Mutating a minibinder against a cyanobacterial endonuclease domain protein

Target, a putative restriction endonuclease domain-containing protein from Cyanophyceae: MTATLPIAHFSITDYHRMIEAGIIGDRRIELINGLLVEMSPEGVEHTYFEENLAKQLEKALAGKAYVRENKPITLADSEPEPDIAVVKLPRSQYLQHHPFAEHILLVVEVAKSSLPYDRTIKKELYAQANIPEYWLVDLQNRRVMVWRSPQGKTYQTELECNLADLLSMAAFPKLSITVASIFAD

Starting binder, 66 residues: DPEEVLLSDADVAMLARRFRRTRDPFETAVILQILGEAVRAGPDSVVPLSREAREALARFRREARQ

Predicted structure:
């Protein structure tokens, strides 16, 4: 017998039906390009610095945008759960659906072991969805990679922000945080 | 050579429980292939399954009775 590994692809509708039927259970799964991908457990460093950044963004953006942590966003063939998503107000619209790409101002991934995946697969995913800005917080090198201006599967602008730099969203250029403050312990 | 198979709600529940417990990539892929058909077709539906999926389903059914 040939050991062929069948690969099932799922639409967003299929995926939501699986969730509603309880099929996923407690498994930490994302839908990525039609495939169910299991997420690794988050380490202590990831959790700590993700929370630092989320709190700073919430403070800086109070009244201007909604900061979501570890919650789904719904794209054409994917439903990832980015560490942080900054989305448009009003928050009440997300009682009807998760944010779509048109609602999203920024996605942030905090990475150490997942750095290759977040720098390649996730970047391509977010660019293809026309998410205007993507930040990768690189815990290994203590820097933030910033991508803007999506076109197809790529971003046209790439910046590297080191500890000495200020970091701001293109959507709110007058609101900045220091990169050093993200990595403060 | 897909053939149509009736998938009951009990089959779906059994497969879902197995999906949540297994860490075998081949078993996971086969279970998701079957569940994908079931999710698209609805409850207590007849779905086309490949020979490999039908053989796996028969095995899972036997193991569930034990």
């Amino acid at each position: 017998m040939t050991a062929t590994l069948p690969i099932a692809h799922f639409s967003i509708t299929d995926y939501h039906r699986m969730i509603e039927a309880g099929i996923i259970g407690d498994r930490r799964i994302e839908l990525i390009n039609g495939l169910l991908v299991e997420m690794s457990p988050e380490g202590v460093e990831h959790t700590y610095f993700e929370e630092n950044l989320a709190k700073q963004l919430e403070k800086a953006l109070a009244g201007k945008a909604y900061v979501r942590e570890n919650k789904p966003i719904t794209l054409a063939d994917s439903e990832p759960e980015p560490d942080i998503a900054v989305v448009k107000l009003p928050r009440s619209q997300y009682l009807q659906h998760h944010p779509f790409a048109e609602h999203i101002l920024l996605v942030v991934e905090v990475a150490k072991s997942s750095l290759p995946y977040d720098r390649t697969i996730k970047k391509e995913l977010y660019a293809q969805a026309n998410i205007p800005e993507y930040w990768l917080v690189d815990l290994q090198n203590r820097r933030v990679m910033v991508w803007r201006s999506p076109q197809g599967k790529t971003y046209q602008t790439e910046l590297e922000c080191n500890l000495a730099d200020l970091l701001s969203m293109a959507a709110f250029p007058k609101l900045s945080i220091t990169v050093a403050s993200i990595f403060a312990d | 050579d897909p053939e149509e198979v009736l998938l009951s709600d009990a089959d779906v529940a059994m497969l879902a429980r197995r999906f949540r417990r297994t860490r075998d990539p081949f078993e996971t892929a086969v279970i998701l292939q079957i569940l994908g058909e079931a999710v698209r077709a609805g409850p207590d539906s007849v779905v086309p399954l490949s020979r490999e999926a039908r053989e796996a389903l028969a095995r899972f059914r036997r193991e569930a009775r034990q």

The target site comprises loop residues T4 to F10, I23, I24 and R27, helix residues D14, R17, M18 and A21, and strand residues I29, L36 and E38. All structures and outcomes are computed, with a model's interface score judging each mutant in place of an experiment.

Each mutant is compared with the parent sequence, the best design so far. Residues belong to the binder unless marked as the target's.

A16, in helix 1, rests against target I23. What does A16K do?

Prediction: The score is about level, so the parent sequence stays. Lysine hydrogen-bonds to the backbone of target A21, but the binder shifts and F19 and R20 lose some packing, possibly cancelling the gain.

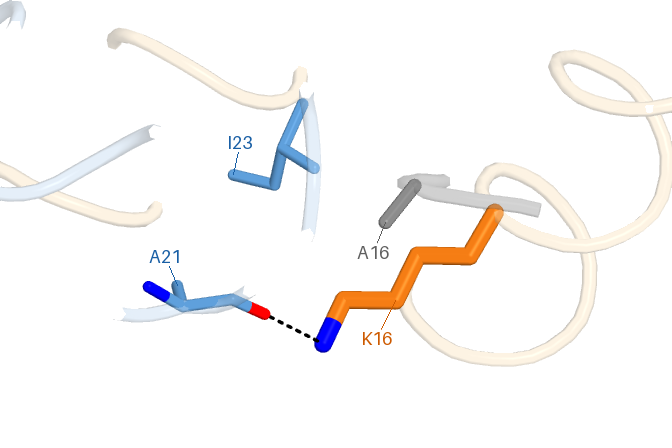
A16K beside target A21 and I23, with the old side chain gray, the new one orange and target residues blue. Only one of the repeated predictions is pictured each time, with dashes for its possible hydrogen bonds; the text follows the consensus of the predictions, so the two can differ.

A29, in helix 2, lies against target L5. How does A29G fare?

Prediction: The two are comparable, and alanine stays. Glycine only grazes target P6, suggesting that the lost methyl group contributes little.

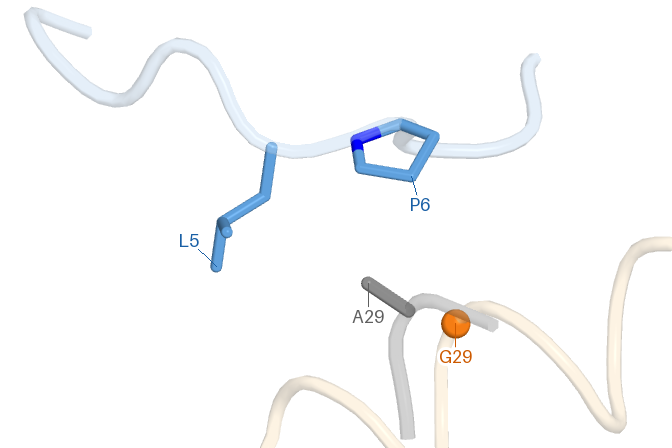
A29G with target L5 and P6.

E4, in the first strand, has no lasting contact with the target. Does E4Q matter?

Prediction: The mutant is superior by the score and becomes the parent sequence. Glutamine makes no stable contact either, and V39 loses its packing on target R17. The mutation removes a negative charge, but the contacts do not explain the gain.

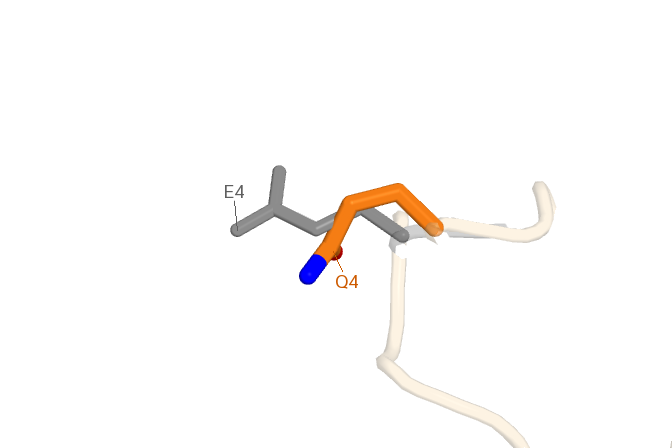
E4Q, with no target residue near enough to draw.

E27, in helix 2, also lacks a consistent target contact. What follows from E27D?

Prediction: By the score, aspartate is superior, and it is kept. The shorter acid has no regular partner either. Neighbouring F26 gains packing on target L5, so the benefit may be indirect.

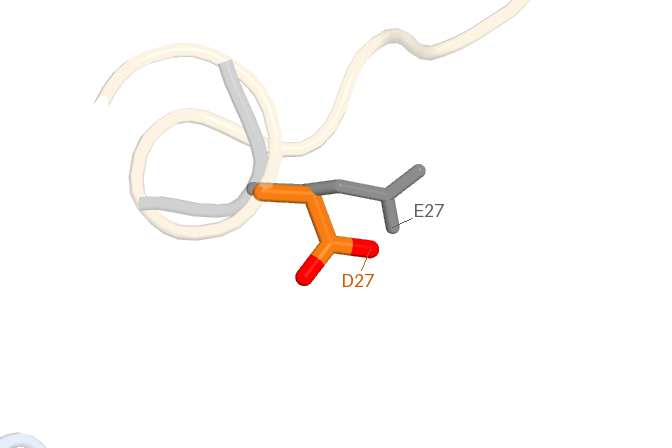
E27D, with no target residue within drawing range.

L32, in helix 2, packs against target F10 and L36. What is the effect of L32Q?

Prediction: This mutant is far inferior and is dropped. The model cannot place the binder with confidence, probably because a polar amide suits this hydrophobic patch poorly.

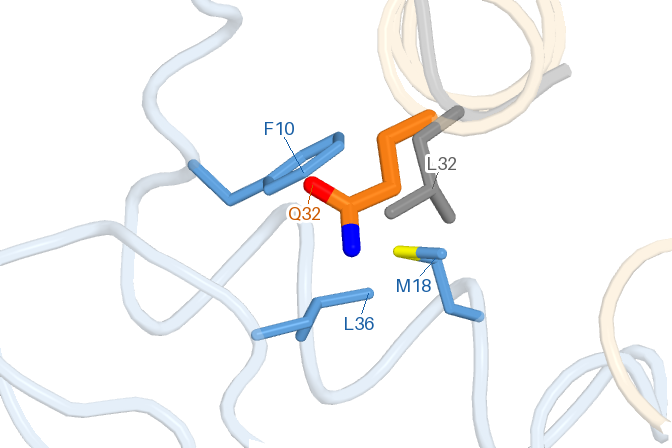
L32Q with target F10, M18 and L36.

In the current parent sequence, A29 only brushes target L5. How does A29Q compare?

Prediction: Glutamine is superior by the score and carries forward. It packs on target I7 and hydrogen-bonds to the backbone of target A8, apparently reaching partners too distant for alanine or glycine.

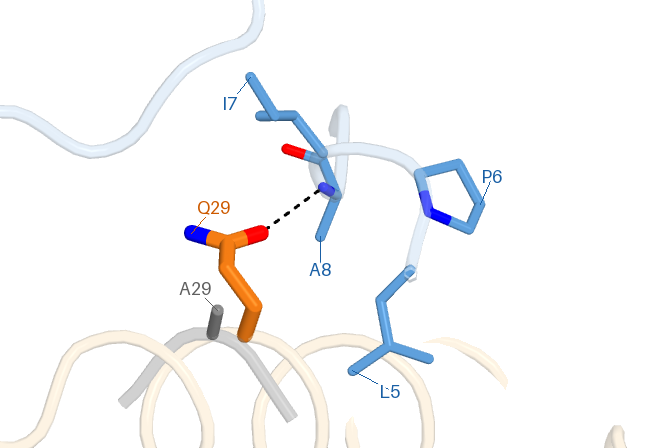
A29Q with target L5, P6, I7 and A8.

F19, in helix 1, sits against target I23, I24, R27 and I29, with a backbone hydrogen bond to target R27. What happens with F19V?

Prediction: The score marks it as far inferior, so phenylalanine remains. The backbone bond survives, but all four packing contacts vanish and the binder shifts. Valine seems too small for the space, and new hydrogen bonds from T28 and Q29 do not compensate.

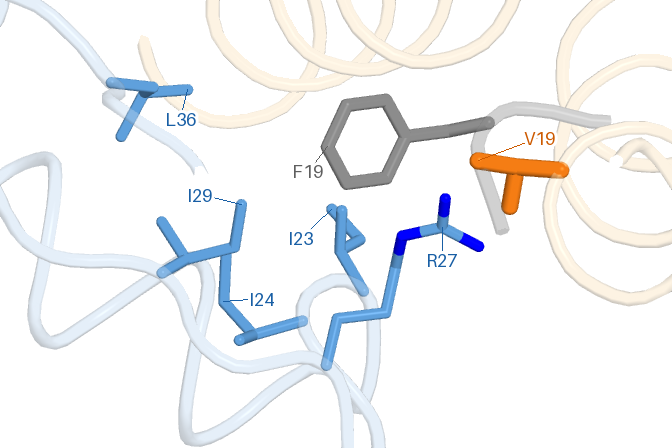
F19V with target I23, I24, R27, I29 and L36.

A16 still touches target I23. What does A16K do now that Q4, D27 and Q29 are present?

Prediction: This time it is superior by the score and joins the parent sequence. Lysine again bonds to the backbone of target A21. T22 and T28 gain hydrogen bonds to target R27, and Q29 to the backbone of target L36, while F19 and R20 give up some contacts. A mutation's value can evidently depend on the surrounding sequence.

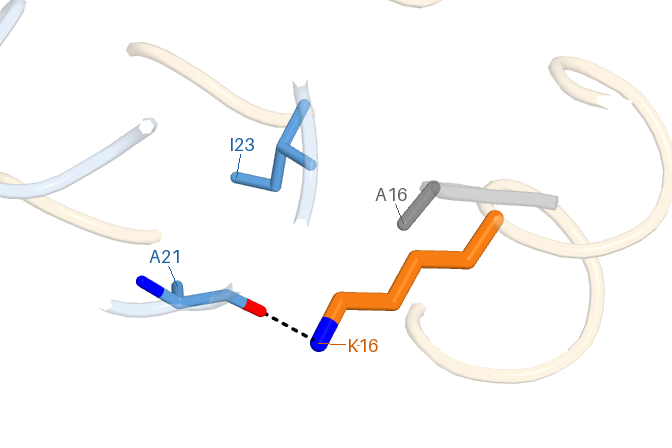
A16K with target A21 and I23.

R40, in helix 2, forms a salt bridge with target D14, packs on target F10 and D14, and hydrogen-bonds to the backbone of target H9. What comes of R40D?

Prediction: The charge reversal is far inferior and is discarded. Aspartate pairs with target R17, but loses arginine's interactions and sits near the negative target D14, where repulsion is likely.

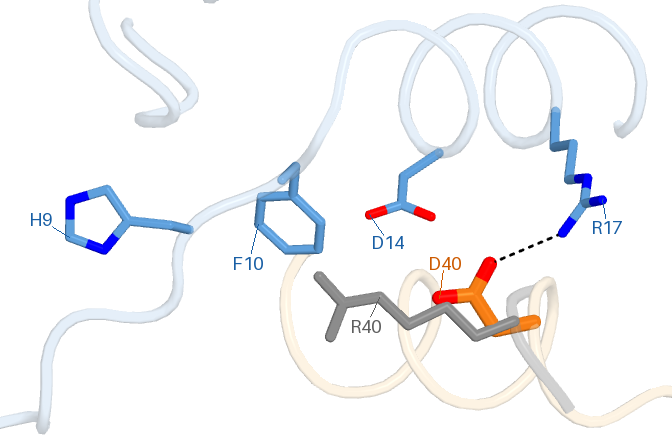
R40D with target H9, F10, D14 and R17.

L32 now packs on target L36 alone. How does L32P perform?

Prediction: Leucine stays, as proline is far inferior by the score. It still touches target L36, but T22 loses its bond to target R27, and Q33 its contacts with target L5 and P6. Proline lacks a backbone amide hydrogen and may distort helix 2.

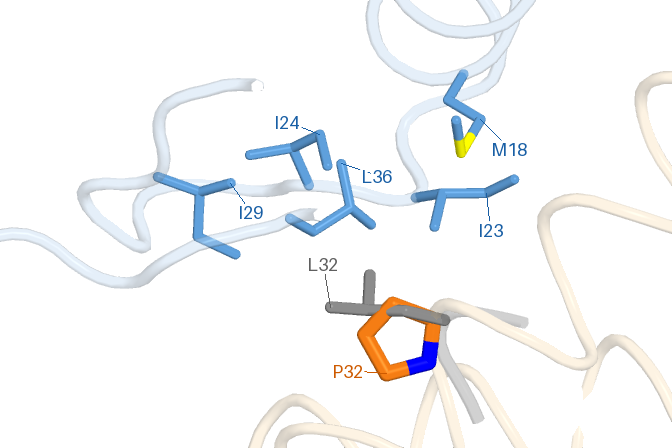
L32P with target M18, I23, I24, I29 and L36.

F19 now lies against target I24 and R27, with its backbone bond to the latter. What about F19W?

Prediction: Tryptophan is far inferior and is not kept. It retains that bond, packs on target R27 and I29 and hydrogen-bonds to the backbone of target I23, but leaves target I24. Taken with valine, this suggests a space that fits phenylalanine closely.

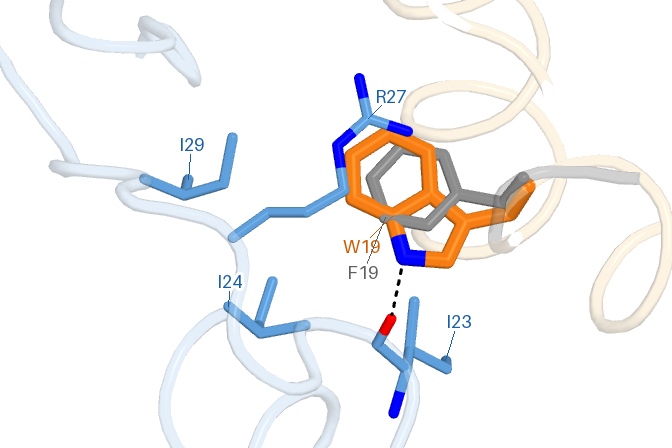
F19W with target I23, I24, R27 and I29.

T28, in helix 2, hydrogen-bonds to target R27. What does T28I change?

Prediction: The score hardly moves, and threonine remains. Isoleucine packs against the same arginine, so nonpolar contact may substitute for the hydrogen bond.

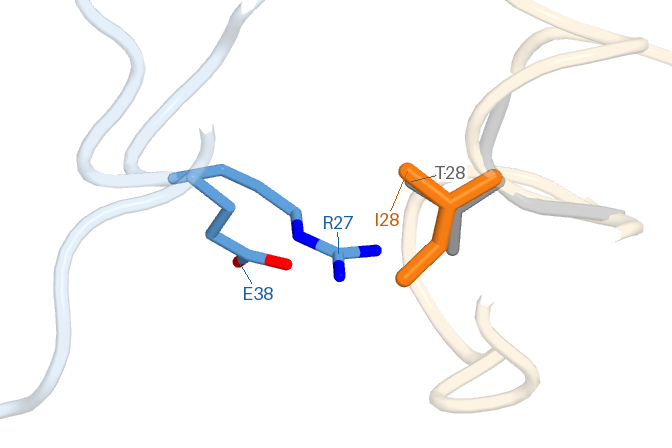
T28I with target R27 and E38.

F26, in helix 2, rests on target L5. How does F26W rank?

Prediction: It is roughly equal to the parent sequence, which stands. Tryptophan keeps target L5, reaches target T2 and bonds to the backbone of target A3. Extra contacts with this possibly flexible chain end seem to add little.

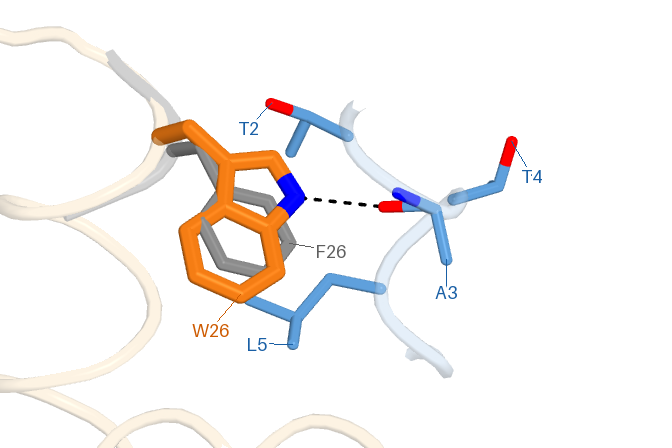
F26W with target T2, A3, T4 and L5.

With F26 still on target L5, what results from F26D?

Prediction: Aspartate is inferior by the score and is set aside. It holds no target contact, Q33 loses target L5 and P6, and E52 loses target P6. Either aromatic ring may steady this loop in a way that a small acid cannot.

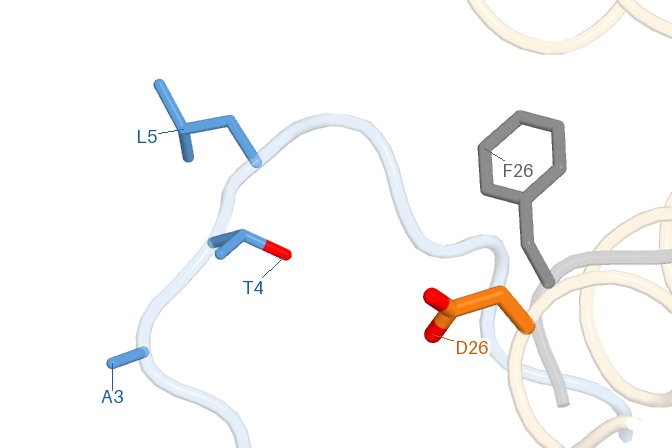
F26D with target A3, T4 and L5.

Q29 now hydrogen-bonds to the backbone of target L36. What is the outcome of Q29R?

Prediction: The mutant proves far inferior, so glutamine stays. Arginine finds no stable partner, and F26, V30 and Q33 all lose target L5. Its length or charge may unsettle the loop, since merely lacking glutamine's contacts costs less at this position, as alanine suggests.

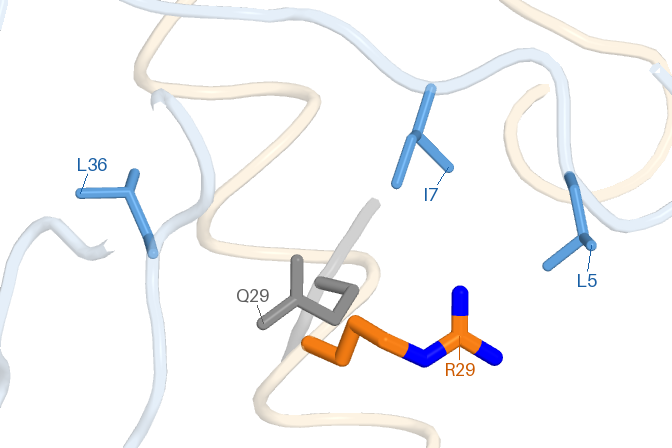
Q29R with target L5, I7 and L36.

Q33, in helix 2, packs on target L5 and A8 and bonds to the backbone of target P6. How does Q33A do?

Prediction: By the score it is inferior, and Q33 is retained. Alanine only skims target A8 and F10, and V30 loses target L5. Glutamine's reach and amide group probably help hold the loop.

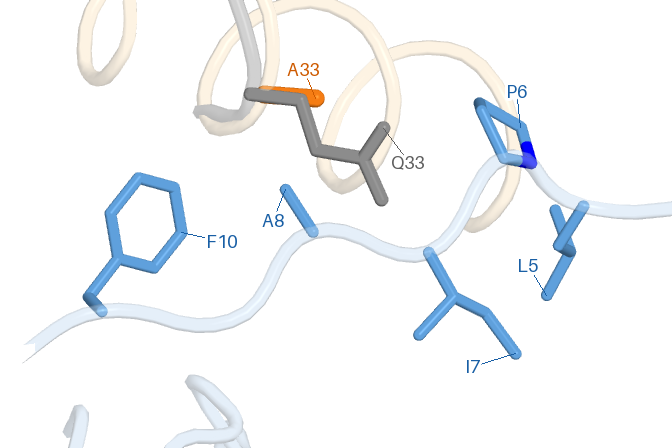
Q33A with target L5, P6, I7, A8 and F10.

E37, in helix 2, makes faint contact with target F10. What does E37L do?

Prediction: Leucine is superior by the score and enters the parent sequence. It packs on target F10, plausibly a better match for the ring than a charged group. Q29 and Q33 gain target I7, Q33's backbone partner changes from target P6 to A8, and F26 and Q33 lose target L5.

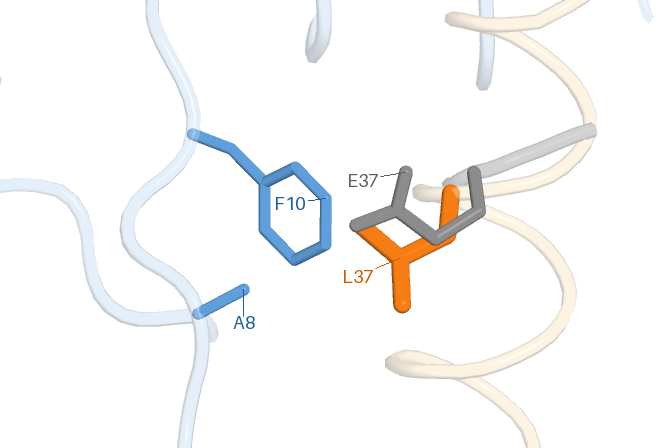
E37L with target A8 and F10.

Q29 now packs on target L5 and I7 and bonds to the backbone of target L36. What happens with Q29A?

Prediction: The reversion is inferior by the score, leaving glutamine in place. Alanine keeps none of these contacts, consistent with the earlier gain from A29Q.

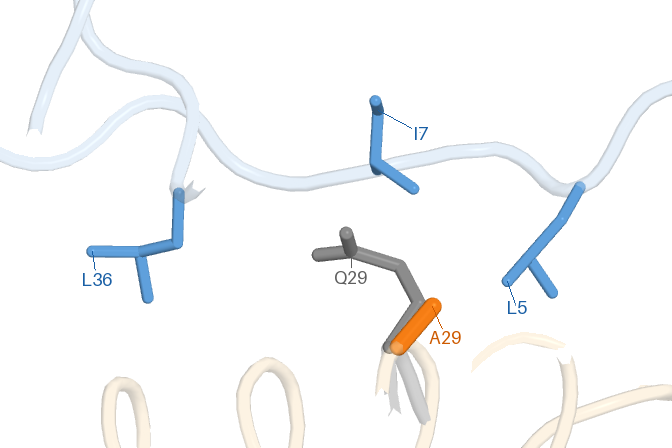
Q29A with target L5, I7 and L36.

The best design carries E4Q, A16K, E27D, A29Q and E37L. It is far superior to the start by the score, and its predicted interface is confident.

Final binder: DPEQVLLSDADVAMLKRRFRRTRDPFDTQVILQILGLAVRAGPDSVVPLSREAREALARFRREARQ

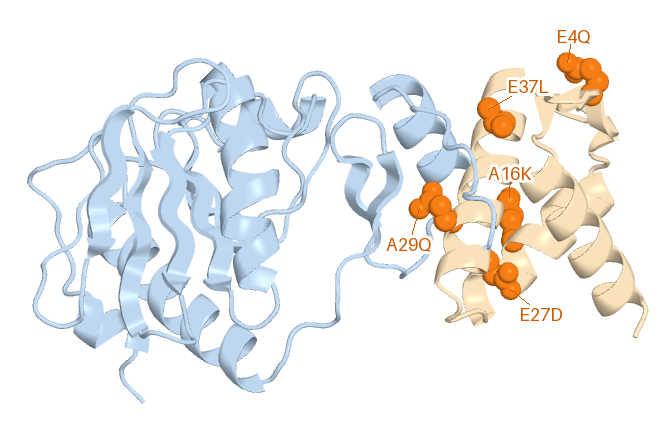
The final complex, with the target pale blue, the binder pale orange and side chains that differ from the start as orange spheres.

The predictions favor a binder with three hydrophobic anchors: phenylalanine at 19 against target I24 and R27, leucine at 32 against target L36, and leucine at 37 against target F10. They favor glutamines at 29 and 33, which pack along the target's N-terminal loop and hydrogen-bond to target backbone, and arginine at 40 opposite target D14. Lysine at 16 reaches the backbone of target A21, though it helps only in the later parent sequence. Q4 and D27 are favored without a direct contact to explain why.

Position 26 accepts either aromatic tested, and 28 takes threonine or isoleucine. The predictions argue against valine or tryptophan at 19, glutamine or proline at 32, aspartate at 26 or 40, arginine at 29, and trimming either interface glutamine to alanine.